# Nanobody Mutations Against a J Domain-Containing Protein

The target is a J domain-containing protein from Fagaceae, possibly shown as a single domain: MAAINTLDIAEEKFGAGKVKEALKLANLVKNLSNCPNVDKYRAAYKVHLAHNDLAVLGLKDDTNYSTDKITEKYLKLVQLLHPNVNSSCAAPSAFQRVTRAWEILTDAPRSGMRLLPPSKRNKAR

The starting design is a nanobody, numbered sequentially along its chain: QVQLVESGGGLVQTGDSLRLSCAASGRTFIIIAMGWFRQAPGKERELVAAIRVFTGRTYYADFAKGRFTISRDNAKNMLYLRMSSLKPEDTAVYYCAAEAVTLDGGGAKPTSYWGQGTQVTVSS

Predicted starting complex, target first:
């Protein structure tokens, strides 16, 4: 009950442009209760507060990350942000932002070429 | 699940233009890239063009540069390939394809989806 009301207030703060306040409330919920969805809300708000593409993916500002590592971080974030599993009003734009960061950071012809398997596999599915 | 249906193929003459369309259905926020591939008889399937959904960046095979244009209409969830200055060597089945991130077994992973293909035949 109280955790849900606090997350509703966090959503109102986000909608008003007060993203730091929204995250603070979600952190409070995380520390004081076992609300099962709080990590999804926190992830969405953190994306909106990040200052660059690496920070969007939760990576330090560092040039040592492989494409595989960047993709691993991206896929973990999608698990939290995907529209099918995240009810926060911040999630759709956060999902777009992390996908954009991933595309920028892995901008190589290989990602477009990895797009598709052989076409002859195309059966009813 | 993502379903892809191509249209716009047919028989044309050398020098003609043709526009292929691909209708994508399903939840659109999970599609991260789309593209066109082609396969001529006796040859391996090859990339023609691709587009990244969220940046809009495009990629073209060398044979397509300057002649083919890939584009996407986000509102209608449609992918297009405009082909101009067509040659007999462009004769192939053209496939629409999409990559989506799906949630499976508690994890997110890229999954590829394919259309059934549309025939393009360019006569001399």
């Amino acid at each position: 009950m109280a955790a849900i009301n606090t997350l509703d207030i966090a959503e109102e703060k986000f909608g008003a442009g007060k993203v730091k306040e929204a995250l603070k409330l979600a952190n409070l919920v995380k520390n004081l209760s076992n609300c099962p969805n709080v990590d999804k809300y926190r992830a969405a708000y953190k994306v909106h507060l990040a200052h660059n593409d690496l920070a969007v993916l939760g990576l330090k500002d560092d040039t040592n990350y492989s494409t595989d590592k960047i993709t691993e971080k991206y896929l973990k974030l999608v698990q939290l942000l995907h529209p099918n599993v995240n009810s926060s009003c911040a999630a759709p734009s956060a999902f777009q932002r992390v996908t954009r960061a991933w595309e920028i950071l892995t901008d190589a012809p290989r990602s477009g070429m990895r797009l598709l398997p052989p076409s002859k596999r195309n059966k009813a599915r | 699940q993502v379903q892809l249906v191509e249209s716009g193929g047919g028989l044309v003459q050398t020098g003609d233009s043709l526009r292929l369309s691909c209708a994508a259905s399903g939840r659109t926020f999970i599609i991260i890239a789309m593209g066109w591939f082609r396969q001529a008889p006796g040859k391996e399937r090859e990339l023609v063009a691709a587009i990244r959904v969220f940046t809009g960046r495009t990629y073209y095979a060398d044979f397509a540069k300057g002649r083919f244009t890939i584009s996407r209409d986000n509102a209608k969830n449609m992918l297009y390939l405009r082909m101009s200055s067509l040659k007999p060597e462009d004769t192939a089945v053209y496939y629409c394809a999409a990559e989506a991130v799906t949630l499976d077994g508690g994890g997110a992973k890229p999954t590829s989806y394919w259309g059934q293909g549309t025939q393009v035949t360019v006569s001399s």

Every structure and every binding outcome described here is a computed prediction; nothing has been measured.

## Glutamate 99 to tyrosine

Would it be possible to say how binding shifts, if at all, when the binder carries glutamate 99 to tyrosine? It is predicted to shift downward, so the starting design remains the template.

Residue 99 lies in CDR3. In the template, the binder's Glu99 makes only light contact with the target's Arg114 and Leu115. The model gives no dependable placement for Tyr99, so its new contacts are unknown. A plausible reason for the loss is charge: glutamate is negative and suits a neighbor like the target's positive Arg114, whereas tyrosine is neutral.

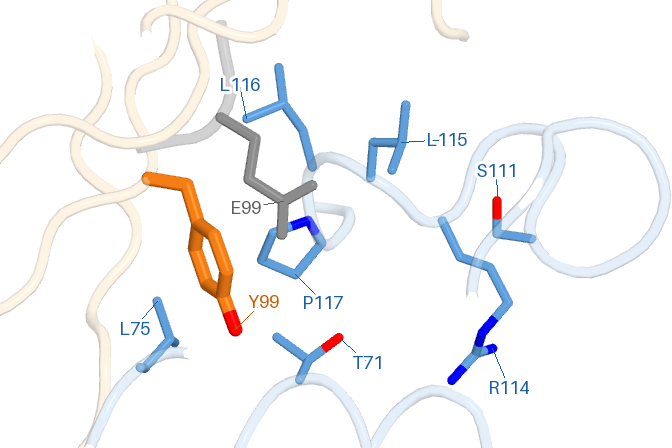
Close-up of glutamate 99 to tyrosine, with the old side chain gray, the new one orange and the target's Thr71, Leu75, Ser111, Arg114, Leu115, Leu116 and Pro117 blue. These views use one predicted model apiece and draw its polar contacts as dashes; only those that persist from model to model count as bonds in the text.

## Arginine 52 to asparagine with threonine 55 to lysine

Would the variant with arginine 52 to asparagine and threonine 55 to lysine outcompete the template for the target? No, it would plausibly lose, according to the prediction. The template stays unchanged.

Both positions are in CDR2, and both meet the target's Glu103. Arg52 packs against it and hydrogen-bonds to its backbone. Thr55 packs on the target's Arg100 and Glu103, and hydrogen-bonds to Glu103 through both its backbone and its side chain. Neither new residue is placed reliably. Charge alone does not account for the result, since a positive lysine might be expected to welcome Glu103. Perhaps the small, polar threonine simply fits better than a long lysine, but the paired mutations cannot be separated.

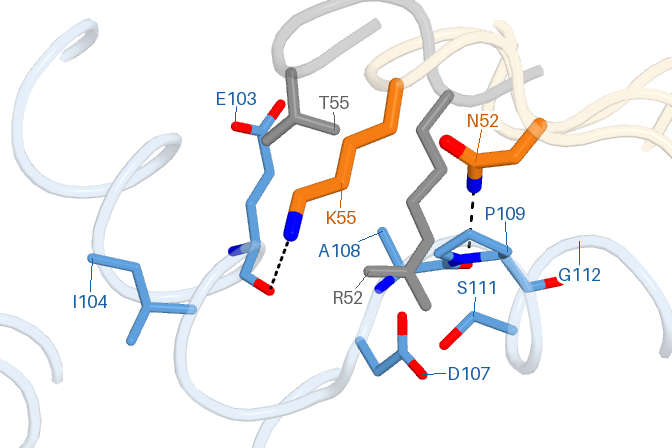
Close-up of arginine 52 to asparagine and threonine 55 to lysine, with the target's Glu103, Ile104, Asp107, Ala108, Pro109, Ser111 and Gly112 drawn.

## Glutamate 99 to leucine

Is glutamate 99 to leucine expected to increase the binder's affinity for the target? No; a decrease is expected, and the template keeps its glutamate.

This step returns to the CDR3 position that lightly touches the target's Arg114 and Leu115. Leucine could in principle suit the target's Leu115, but the model does not settle on a trustworthy position for it. Like tyrosine, leucine removes the negative charge near Arg114, which may be what costs the design.

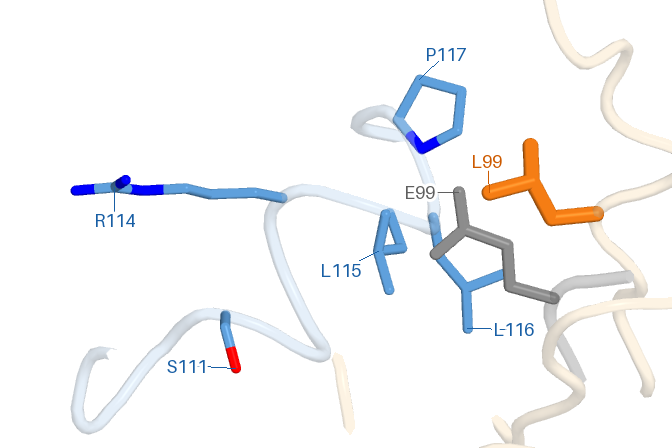
Close-up of glutamate 99 to leucine, with the target's Ser111, Arg114, Leu115, Leu116 and Pro117 drawn.

## Threonine 55 to proline with glutamate 99 to valine

Do threonine 55 to proline and glutamate 99 to valine together reduce the binder's affinity for the target? Yes, predicted affinity seems to decrease, and neither mutation enters the template.

In CDR2, Thr55 holds the target's Glu103 with backbone and side-chain hydrogen bonds, and also packs on Arg100. In CDR3, Glu99 sits lightly against the target's Arg114 and Leu115. The variant's contacts at both positions remain uncertain. Proline has no side-chain hydroxyl and valine has no charge, so polar interactions may be lost at either site. Which mutation matters more cannot be told from the pair.

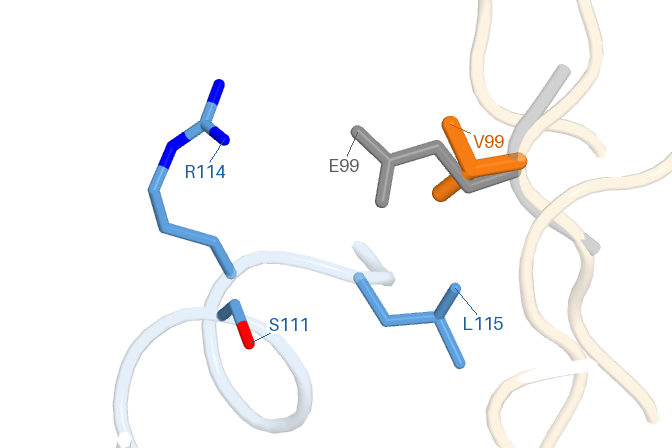
Close-up of glutamate 99 to valine, with the variant laid onto the earlier design's pose and the target's Ser111, Arg114 and Leu115 drawn.

## Glycine 35 to tyrosine

Can glycine 35 to tyrosine be regarded as beneficial for engagement of the target? No, it is predicted to be detrimental, and the template retains glycine.

Gly35 belongs to CDR1 and makes no lasting contact with the target, so no direct interaction is being exchanged. Where Tyr35 would settle is not resolved. The likeliest difficulty is size: glycine has no side chain beyond a hydrogen, while tyrosine brings a large ring that needs room.

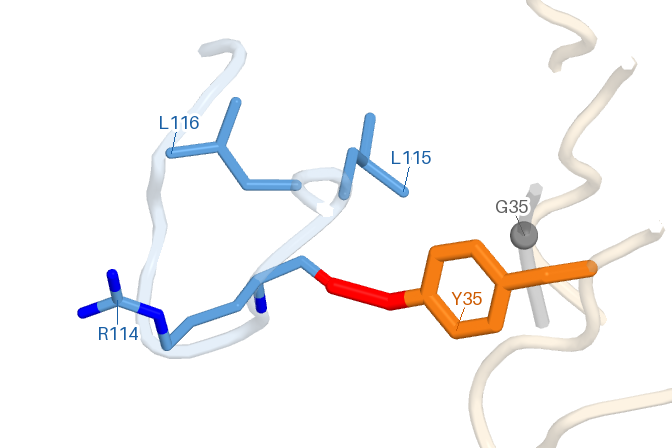
Close-up of glycine 35 to tyrosine, with the target's Arg114, Leu115 and Leu116 drawn.

## Threonine 58 to isoleucine

How does binding shift, if at all, with the threonine 58 to isoleucine variant? It is predicted to shift upward, and Ile58 joins the template.

The puzzle is that this CDR2 residue has no steady contact with the target either before or after the change. What does appear is a salt bridge between the binder's Arg52 and the target's Glu103. That pairing of opposite charges may contribute, but the contacts do not show how residue 58 brings it about.

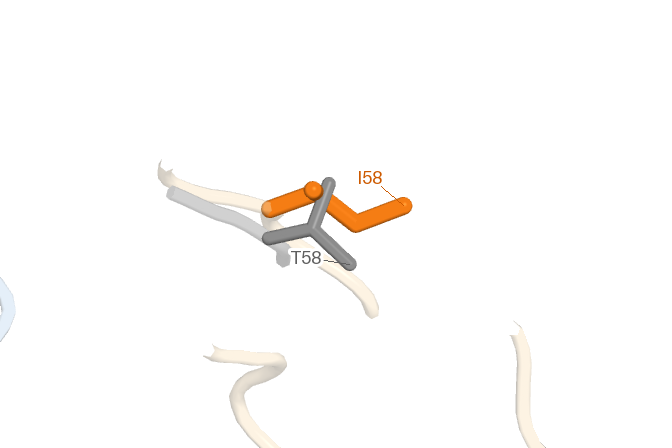
Close-up of threonine 58 to isoleucine, where no target residue is close enough to be drawn.

## Arginine 52 to proline with phenylalanine 54 to leucine

Would a variant with arginine 52 to proline and phenylalanine 54 to leucine outcompete the template? No, plausibly it would lose, and the predicted drop is large. Both original residues stay.

These CDR2 neighbors are busy in the template. Arg52 packs on the target's Glu103 and forms a salt bridge with it. Phe54 packs on the target's Gln96, Thr99 and Arg100, with a backbone hydrogen bond to Arg100. The replacements have no reliable modelled contacts. Losing the broad aromatic ring at position 54 is one plausible contributor, though the pair does not isolate it.

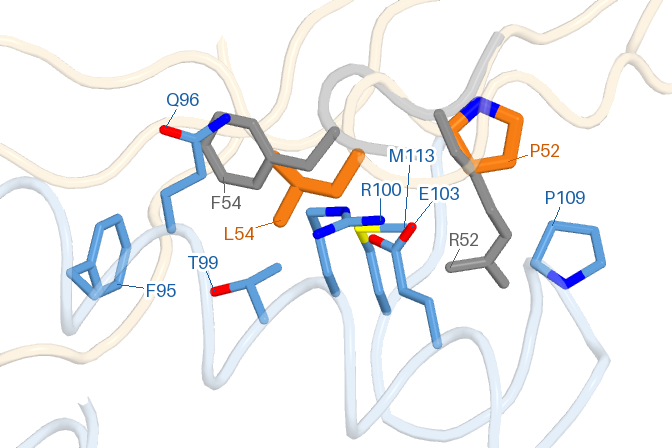
Close-up of phenylalanine 54 to leucine and arginine 52 to proline, with the variant laid onto the earlier design's pose and the target's Phe95, Gln96, Thr99, Arg100, Glu103, Pro109 and Met113 drawn.

## Proline 110 to leucine

Is proline 110 to leucine expected to increase affinity for the target? Yes, an increase is expected, and Leu110 is carried forward.

In the current template, Pro110, in CDR3, has no steady partner on the target. Leu110 packs on the target's Trp102, and the binder's Val101 now also packs on the target's Tyr74 and Phe95. The likely gain is nonpolar contact, with a flexible greasy side chain meeting a large aromatic one.

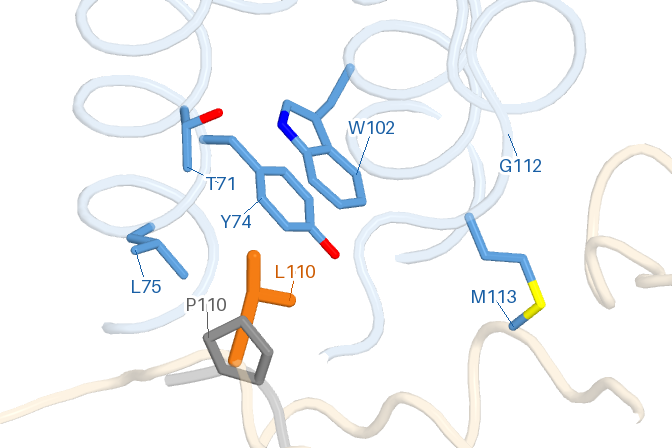
Close-up of proline 110 to leucine, with the target's Thr71, Tyr74, Leu75, Trp102, Gly112 and Met113 drawn.

## Isoleucine 32 to valine

Does isoleucine 32 to valine reduce the binder's affinity for the target? No, predicted affinity seems to increase, and Val32 enters the template.

This CDR1 residue loses some contact of its own: Ile32 packs on the target's Thr99 and Trp102, while Val32 keeps only Trp102. Elsewhere, Phe54 gains backbone hydrogen bonds to the target's Arg100 and Glu103, and Arg52 gains one to Thr106. Against that, Arg52 gives up its salt bridge with Glu103, though it also moves away from the like-charged Arg114, and Val101 leaves Phe95. The slightly smaller valine may permit a better overall fit, but this remains an inference.

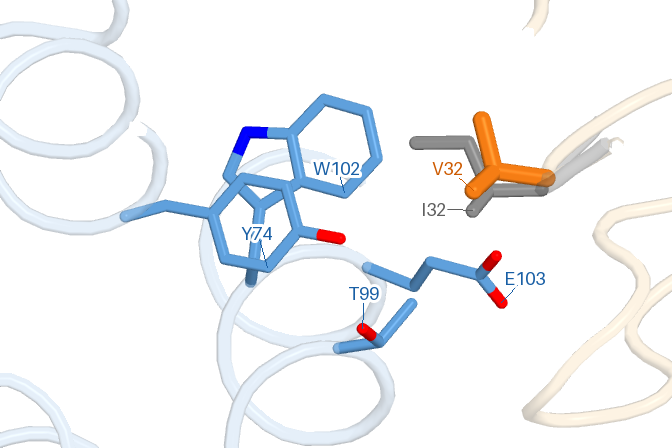
Close-up of isoleucine 32 to valine, with the target's Tyr74, Thr99, Trp102 and Glu103 drawn.

## Threonine 111 to lysine

Can threonine 111 to lysine be regarded as beneficial for engagement of the target? No, it is predicted to be inconsequential, and the template keeps threonine.

Residue 111 is in CDR3, but neither Thr111 nor Lys111 holds a steady contact with the target. The added positive charge probably has no close partner to help or hinder it.

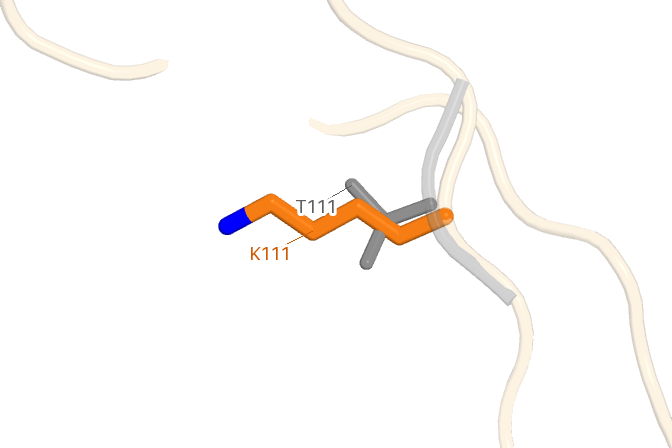
Close-up of threonine 111 to lysine, where no target residue is close enough to be drawn.

## Threonine 28 to asparagine

How does binding shift, if at all, with threonine 28 to asparagine? By prediction, it doesn't shift, and Thr28 remains in the template.

In CDR1, both residues graze the target's Asn84. Both are small and polar, which fits the even result. The model also shows the binder's Glu99 forming a salt bridge with the target's Arg114, yet this brings no visible gain in the ranking.

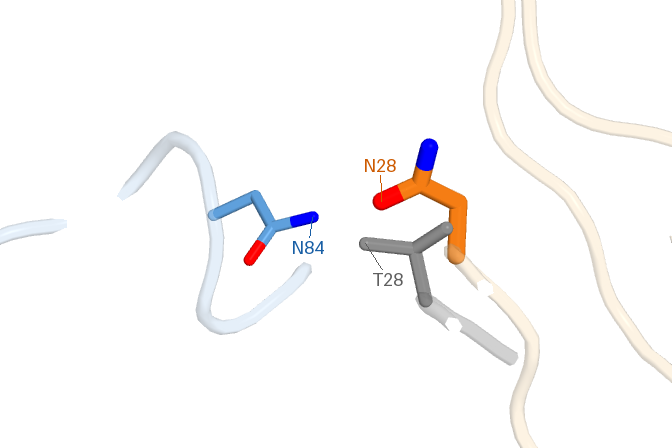
Close-up of threonine 28 to asparagine, with the target's Asn84 drawn.

## Phenylalanine 54 to tyrosine

Would the phenylalanine 54 to tyrosine variant outcompete the template? Plausibly not; the two look evenly matched in the prediction, and phenylalanine stays.

Both residues pack on the target's Gln96, Thr99, Arg100 and Glu103. Tyr54 keeps the backbone hydrogen bond to Glu103 but loses the one to Arg100. The shared aromatic ring probably preserves most of what this CDR2 position provides.

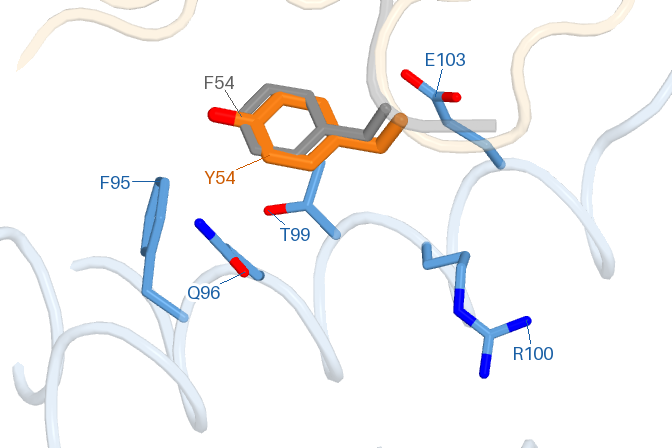
Close-up of phenylalanine 54 to tyrosine, with the target's Phe95, Gln96, Thr99, Arg100 and Glu103 drawn.

## Arginine 52 to alanine with alanine 100 to valine

Are arginine 52 to alanine and alanine 100 to valine together expected to increase affinity for the target? Yes, an increase is expected, and both mutations enter the template.

In CDR2, Arg52 packs on the target's Glu103 and hydrogen-bonds to Thr106. Ala52 gives up that bond but packs on the target's Glu103, Ala108 and Pro109. Nearby, the binder's Ala50 now packs on Pro109 and its Tyr59 on Arg110. In CDR3, residue 100 has no steady target contact before or after. A small nonpolar residue at 52 may suit the target's Ala108 and Pro109, but the gain belongs to the pair.

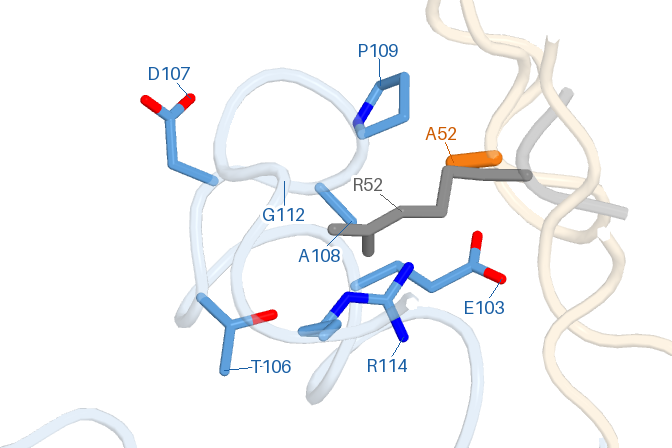
Close-up of arginine 52 to alanine, with the target's Glu103, Thr106, Asp107, Ala108, Pro109, Gly112 and Arg114 drawn.

## Glycine 107 to serine

Does glycine 107 to serine reduce the binder's affinity for the target? No, predicted affinity seems steady, and the template keeps glycine.

This CDR3 residue brushes the target's Gln79, and it does so equally lightly as serine. The added hydroxyl is small and apparently finds no new partner.

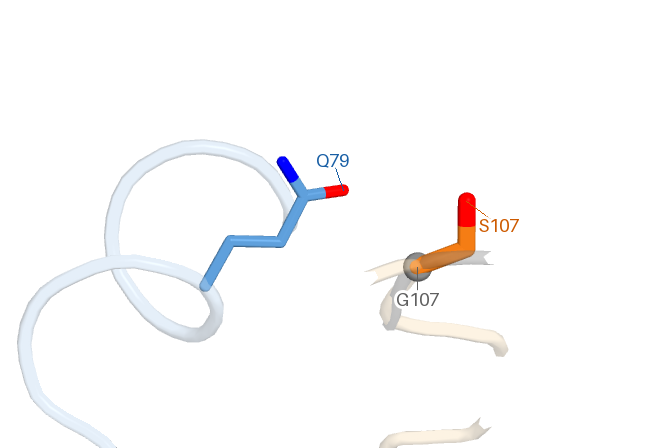
Close-up of glycine 107 to serine, with the target's Gln79 drawn.

## Valine 101 to isoleucine

Can valine 101 to isoleucine be regarded as beneficial for engagement of the target? No, it is predicted to be inconsequential, and valine stays.

In CDR3, Val101 packs on the target's Tyr74 and Val78; Ile101 keeps Tyr74 but not Val78. The binder's Leu103 also loses its packing on the target's Gln79. Since both side chains are nonpolar and similar in size, near-equivalence is unsurprising, although the lost contacts might have suggested a small cost.

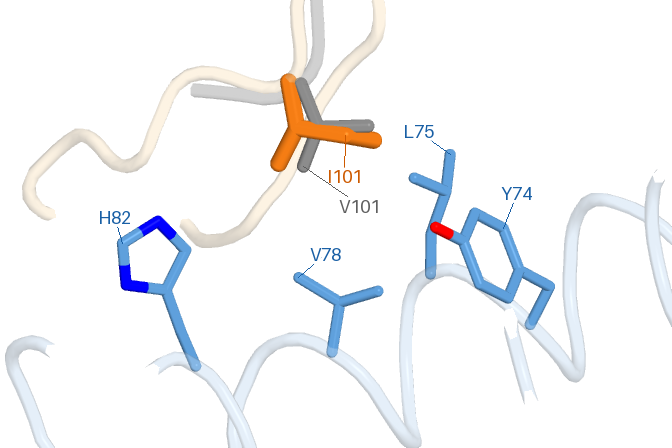
Close-up of valine 101 to isoleucine, with the target's Tyr74, Leu75, Val78 and His82 drawn.

## The resulting design

The best design carries isoleucine 32 to valine, arginine 52 to alanine, threonine 58 to isoleucine, alanine 100 to valine and proline 110 to leucine. It is predicted to bind far better than the starting design: QVQLVESGGGLVQTGDSLRLSCAASGRTFIIVAMGWFRQAPGKERELVAAIAVFTGRIYYADFAKGRFTISRDNAKNMLYLRMSSLKPEDTAVYYCAAEVVTLDGGGAKLTSYWGQGTQVTVSS

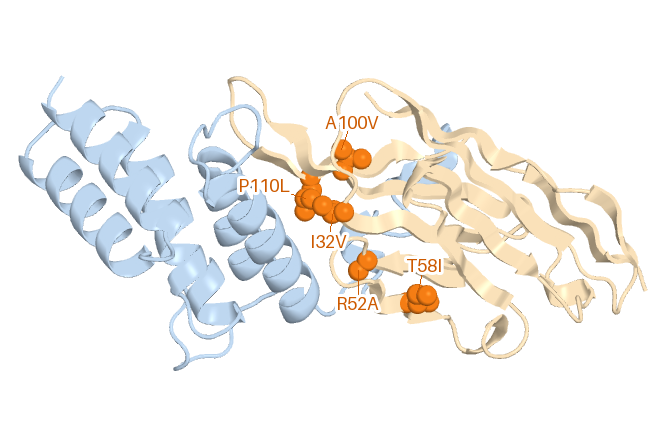
The whole final complex, with the target pale blue, the binder pale orange and the side chains that differ from the start shown as orange spheres.

## What this target wants from a binder

The predictions favor a largely nonpolar surface with a few well-placed polar contacts. In CDR3, Leu110 and, in CDR1, Val32 both pack on the target's Trp102. Position 101 wants a modest nonpolar side chain against Tyr74, and valine and isoleucine serve about equally.

In CDR2, position 54 favors an aromatic ring over the target's Gln96, Thr99, Arg100 and Glu103. Phenylalanine and tyrosine look interchangeable, while leucine appears only in a pair that fares much worse. Thr55 is worth keeping for its hydrogen bonds to Glu103; lysine and proline both accompany losses, though never alone. At position 52, alanine is favored alongside Val100, whereas asparagine and proline appear in losing pairs, so the lesson is specific to alanine rather than to any loss of arginine.

Glu99 should stay acidic. Tyrosine and leucine each lower predicted binding on their own, valine does so in a pair, and the final model shows Glu99 in a salt bridge with the target's Arg114. Bulk at Gly35 is best avoided, judging by tyrosine. Ile58 helps without touching the target, for reasons the contacts leave open. The mutations tried at positions 28, 107 and 111 change little, so effort is better spent elsewhere.